# Nanobody substitutions against bacterial enamine deaminase RidA

Target, RidA: MISTEKVAATDGTWAQVTRKGNLIFISGQVALDKAGNLVGQGDFEAQARQCLDNLVDVLKAAGGSLKDLMMITVFVKDMAQRPIFARVRDGYFRANPPASTIVEIKRLFMDEVLLEVNGIAVLD

Starting nanobody (both chains numbered sequentially): EVQLVESGGGLVQAGGSLRLFCAASGFAVSDYLIAWLRQAPGKRREWVALIKTDGSTKYADSVKDRFTISRDNAKNTVSLQMNSLKPEDTAIYFCARSEGGFLTLWGQGTQVTVSS

All structures and effects on binding described here are computed predictions, not measurements.

## G101S

What happens when G101, in the nanobody's CDR3, becomes serine?

Result: G101S is predicted to impair binding severely. The glycine backbone hydrogen-bonds to the backbone of target D11 and to target W14, whereas the mutant cannot be placed reliably on RidA. Even a small side chain may crowd this spot or disfavor a loop shape that glycine adopts easily. The starting design remains the current lead.

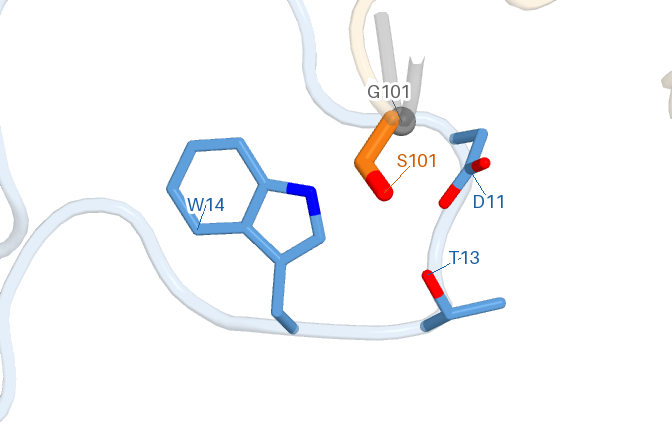
G101S is shown with the old side chain in gray, the new one in orange, and target D11, T13 and W14 in blue. In every panel, a dashed line is a polar contact in that particular model; the text goes by what most predictions agree on, which may be fewer bonds.

## A28T+E99Q

How does the nanobody fare with threonine at 28 in CDR1 and glutamine at 99 in CDR3?

Result: A28T+E99Q is predicted to improve binding. Position 28 makes no consistent contact with RidA before or after. E99 has none either, but Q99 rests against target F109, and the nanobody's unchanged T104 gains contact with target G36. A neutral amide may sit more comfortably than a carboxylate beside an aromatic ring, though neither substitution is tested alone. This mutant becomes the current lead, and both substitutions carry forward.

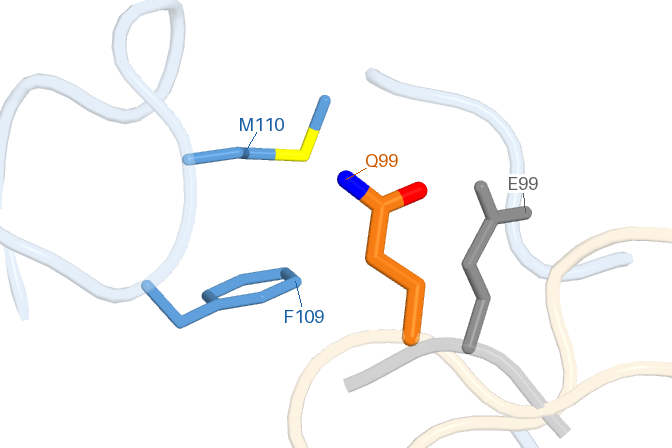
E99Q is shown with target F109 and M110.

## G101F+T104L

What follows from two hydrophobic substitutions in CDR3, phenylalanine at 101 and leucine at 104?

Result: The pair is predicted to diminish binding sharply. In the current lead, G101 hydrogen-bonds to target D11 and W14, and T104 lies against target G36. The mutant has no dependable binding mode. Added bulk at either position could push the loop out of place, but the two effects cannot be separated.

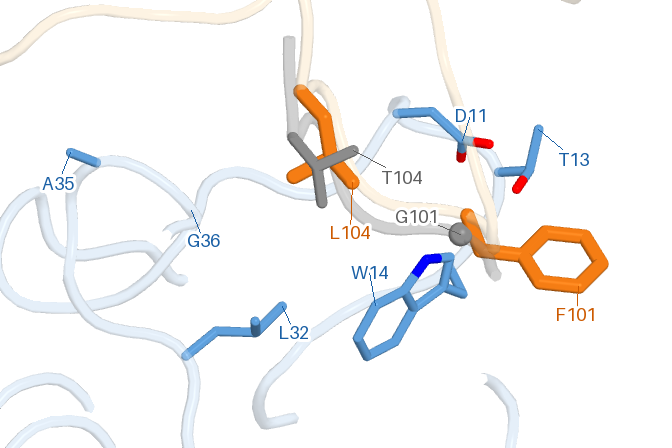
G101F+T104L is shown with target D11, T13, W14, L32, A35 and G36.

## A35S+G101R

What if serine replaces A35 in CDR1 while arginine replaces G101?

Result: A35S+G101R is predicted to impair binding greatly. The nanobody's A35 only grazes target D11, while S35 hydrogen-bonds to that residue's backbone. R101 keeps the backbone hydrogen bonds to target D11 and W14 and adds packing against W14. These contacts do not explain the loss. Strain from replacing glycine is one possibility, although S35 could also contribute.

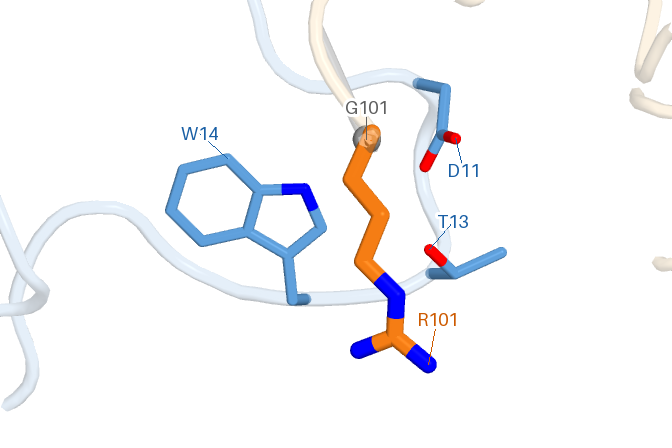
G101R is shown with target D11, T13 and W14.

## G100S+L103F

How does CDR3 respond to serine at 100 and phenylalanine at 103?

Result: Together they are predicted to diminish binding steeply. G100 just brushes target F109, but L103 fits against target A9, T10 and D11 and shares a backbone hydrogen bond with A9. The mutant's position on RidA is uncertain. The ring may fit this stretch poorly, or serine may restrict the loop's turn.

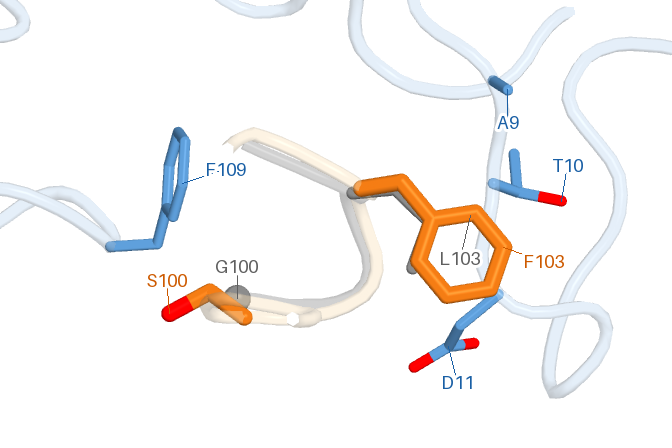
G100S+L103F is shown with target A9, T10, D11 and F109.

## T104W

What does tryptophan do in place of T104 in CDR3?

Result: T104W is predicted to impair binding severely. Threonine sits against target G36, and with tryptophan no convincing complex emerges. Packing against a glycine means approaching the target's backbone closely, which may leave little room for an indole ring. The earlier mutant containing T104L is consistent with this reading.

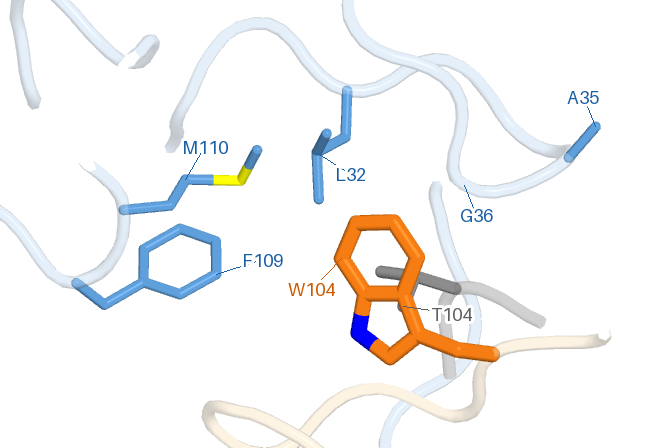
T104W is shown with target L32, A35, G36, F109 and M110.

## S98A+G101D

What is the effect of alanine at 98 and aspartate at 101, both in CDR3?

Result: This combination is predicted to diminish binding drastically. S98 and G101 both hydrogen-bond to target D11 in the current lead, while the mutant finds no reliable placement. Alanine removes the serine hydroxyl, and aspartate brings a side chain and a negative charge near the acidic D11. Either change could account for the loss.

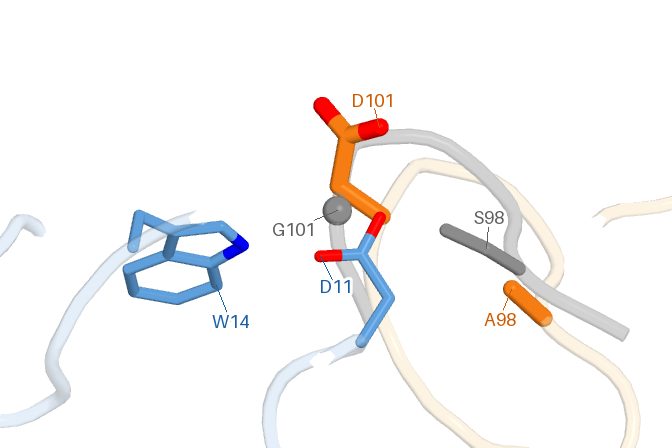
S98A+G101D is shown with target D11 and W14.

## G101L

How does leucine alone fare at position 101?

Result: G101L is predicted to impair binding heavily. Glycine's hydrogen bonds to target D11 and W14 give way to a poorly defined complex. Leucine could in principle pack against tryptophan, yet it fares like the small, polar serine. This suggests that space or backbone shape matters more here than polarity.

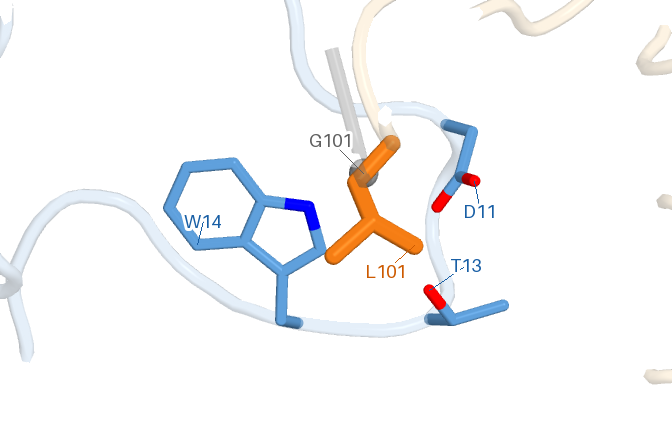
G101L is shown with target D11, T13 and W14.

## F102I+L103T

What happens when the CDR3 neighbors F102 and L103 become isoleucine and threonine?

Result: The two substitutions are predicted to diminish binding greatly. F102 nestles among target W14, V30, L32 and F109, while L103 covers target A9, T10 and D11. The mutant yields no trustworthy arrangement. Both replacements are smaller and branch close to the backbone, so they may give up hydrophobic packing and alter the loop's shape.

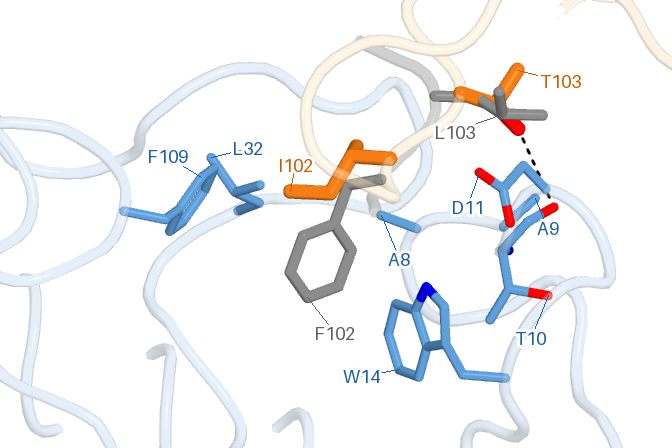
F102I+L103T is shown with target A8, A9, T10, D11, W14, L32 and F109.

## G100P

What does proline do at position 100 of CDR3?

Result: G100P is predicted to impair binding sharply. Although G100 makes only glancing contact with target F109, the mutant has no well-defined position on RidA. Proline restricts backbone angles and removes an amide hydrogen, so it may distort the turn that presents nanobody residues 101 to 103.

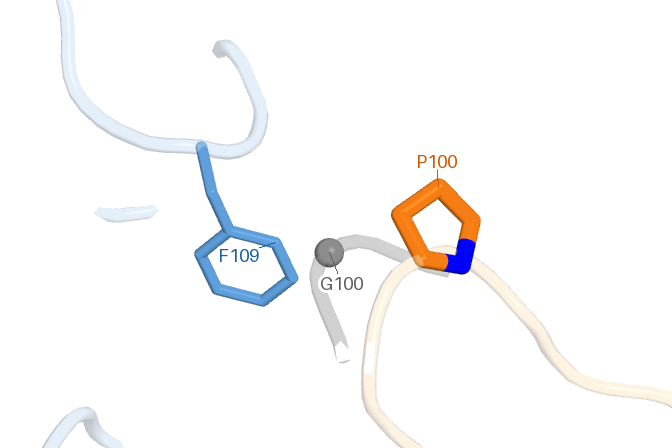
G100P is shown with target F109.

## F102E

How does glutamate compare with phenylalanine at 102?

Result: Glutamate is predicted to diminish binding severely. The ring of F102 contacts target W14, V30, L32 and F109, whereas the mutant cannot be positioned with confidence. These largely nonpolar side chains probably offer little to repay the cost of stripping water from a carboxylate.

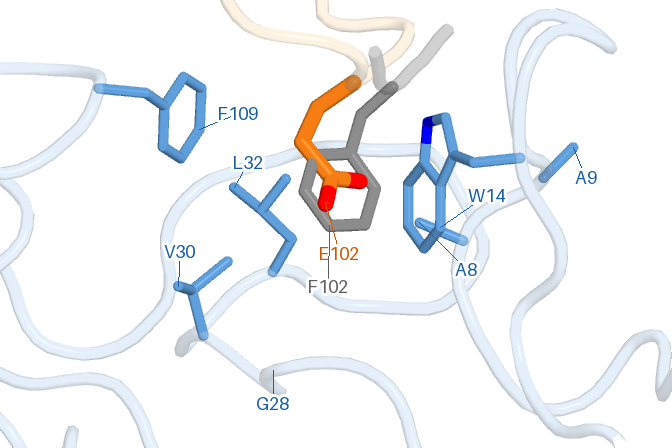
F102E is shown with target A8, A9, W14, G28, V30, L32 and F109.

## L50I+S98I

What if isoleucine occupies both position 50 in CDR2 and position 98 in CDR3?

Result: L50I+S98I is predicted to impair binding drastically. L50 touches target G12, and S98 both packs against and hydrogen-bonds to target D11. No clear binding mode remains in the mutant. Isoleucine at 98 puts nonpolar bulk where a hydroxyl meets an aspartate, a plausible cause, though the altered branching at 50 may also matter.

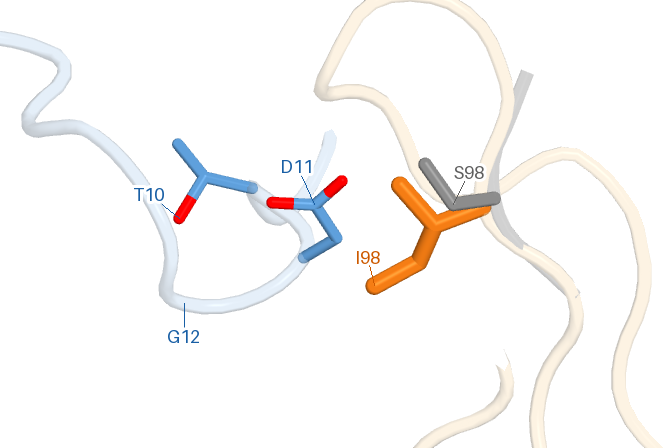
S98I is shown with target T10, D11 and G12, with the mutant laid onto the earlier design's pose.

## F102I

What does isoleucine at 102 do when L103 is left in place?

Result: F102I is predicted to diminish binding, though less severely than F102I+L103T. I102 keeps contact with target W14 and L32 but loses V30 and F109. A smaller hydrophobic side chain appears to fill only part of the patch that the ring spans.

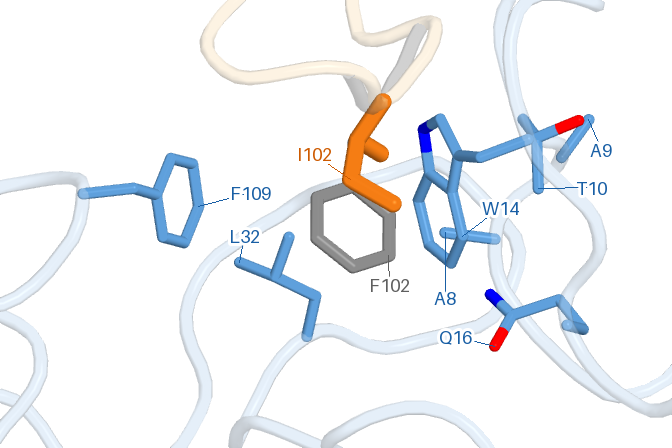
F102I is shown with target A8, A9, T10, W14, Q16, L32 and F109.

## L103F

What does phenylalanine at 103 do when G100 is left in place?

Result: On its own, L103F is predicted to impair binding greatly. Leucine lies along target A9, T10 and D11, with a backbone hydrogen bond to A9, while the mutant's placement is unresolved. A rigid ring may be too bulky for this close approach. The substitution could therefore explain the loss with G100S+L103F, leaving the effect of G100S unknown.

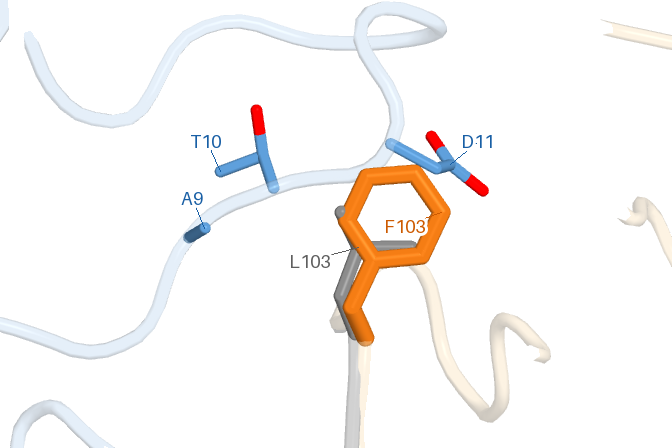
L103F is shown with target A9, T10 and D11.

## L33F

What does the same exchange of leucine for phenylalanine do at 33, in CDR1?

Result: L33F is predicted to boost binding. L33 contacts target D11, whereas F33 rests against target T13. The larger, flatter side chain may fit that part of the target loop better, while CDR3 continues to hold D11. This mutant becomes the current lead, carrying L33F forward alongside A28T+E99Q.

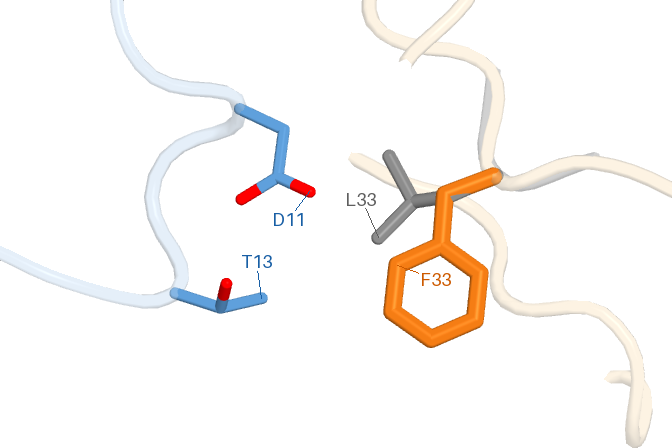
L33F is shown with target D11 and T13.

## G101T

With F33 in place, how does threonine fare at 101?

Result: G101T is predicted to diminish binding steeply. In the current lead, glycine still hydrogen-bonds through its backbone to target D11 and W14, but the mutant gives no dependable complex. As with the other replacements here, the likely difficulty is adding any side chain to this closely fitted turn.

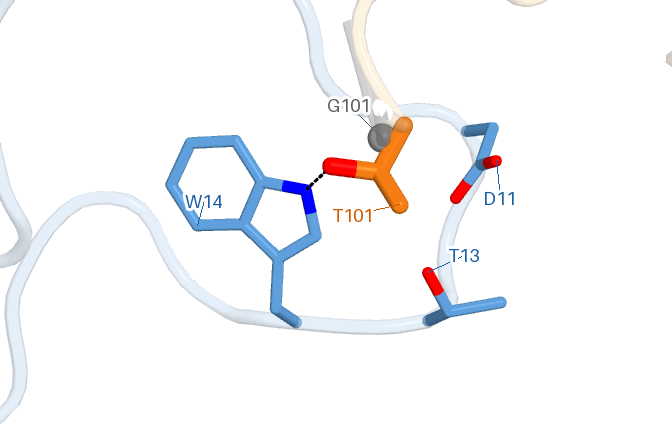
G101T is shown with target D11, T13 and W14.

## F102L

What happens when leucine takes the place of F102?

Result: F102L is predicted to impair binding severely. L102 retains target W14 but exchanges V30, L32 and F109 for A8 and T10. Elsewhere, the nanobody's Q99 loses target F109 and its L50 gains target D11. The interface seems to shift away from the hydrophobic patch, suggesting, as F102I does, that a smaller aliphatic group cannot stand in for the ring.

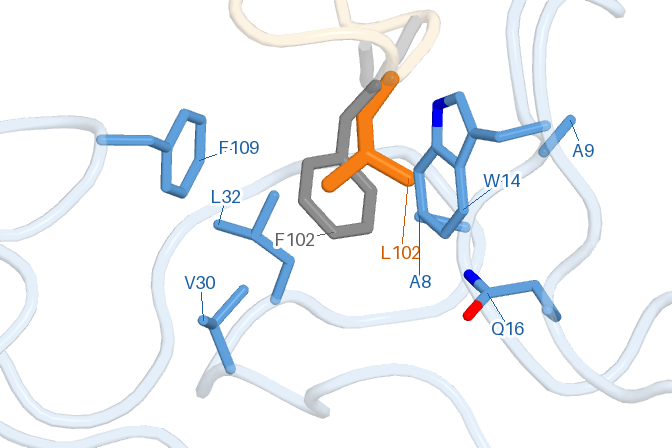
F102L is shown with target A8, A9, W14, Q16, V30, L32 and F109.

## A28T+L33F+E99Q

The best design overall carries A28T+L33F+E99Q. This combination is predicted to improve binding greatly over the starting nanobody, and its interface is modelled with confidence.

Final nanobody: EVQLVESGGGLVQAGGSLRLFCAASGFTVSDYFIAWLRQAPGKRREWVALIKTDGSTKYADSVKDRFTISRDNAKNTVSLQMNSLKPEDTAIYFCARSQGGFLTLWGQGTQVTVSS

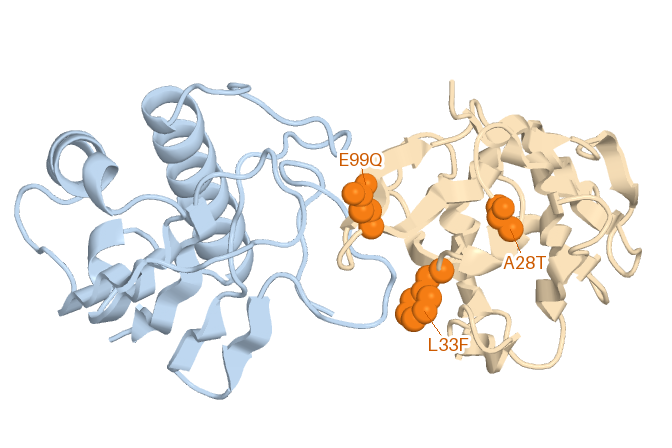
The whole final complex is shown with RidA in pale blue, the nanobody in pale orange, and the side chains of A28T+L33F+E99Q as orange spheres.

## What RidA wants from a binder

The predictions favor a CDR3 that grips the target loop from A9 to W14 while covering a neighboring hydrophobic patch. Glycine is preferred at 101, where the backbone hydrogen-bonds to target D11 and W14. Phenylalanine suits 102, spanning target W14, V30, L32 and F109, and leucine suits 103, along target A9 to D11. A flexible G100 and a compact T104 appear to support this arrangement. A small hydrogen-bonding residue at 98 also seems to suit target D11, although S98 is only ever replaced alongside another residue.

Around this core, the predictions favor phenylalanine at 33, against target T13. Neutral glutamine at 99, beside target F109, also looks useful, though its benefit cannot be separated from that of A28T. Further modelled contacts come from nanobody residues that are never varied: R44 and R45 at target S3 and E5, W47 and K58 at target D11 and G12, and W106 at target A9 and A35.

The predictions argue against adding a side chain at 101, proline at 100, an acidic or smaller aliphatic residue at 102, and aromatic bulk at 103 or 104.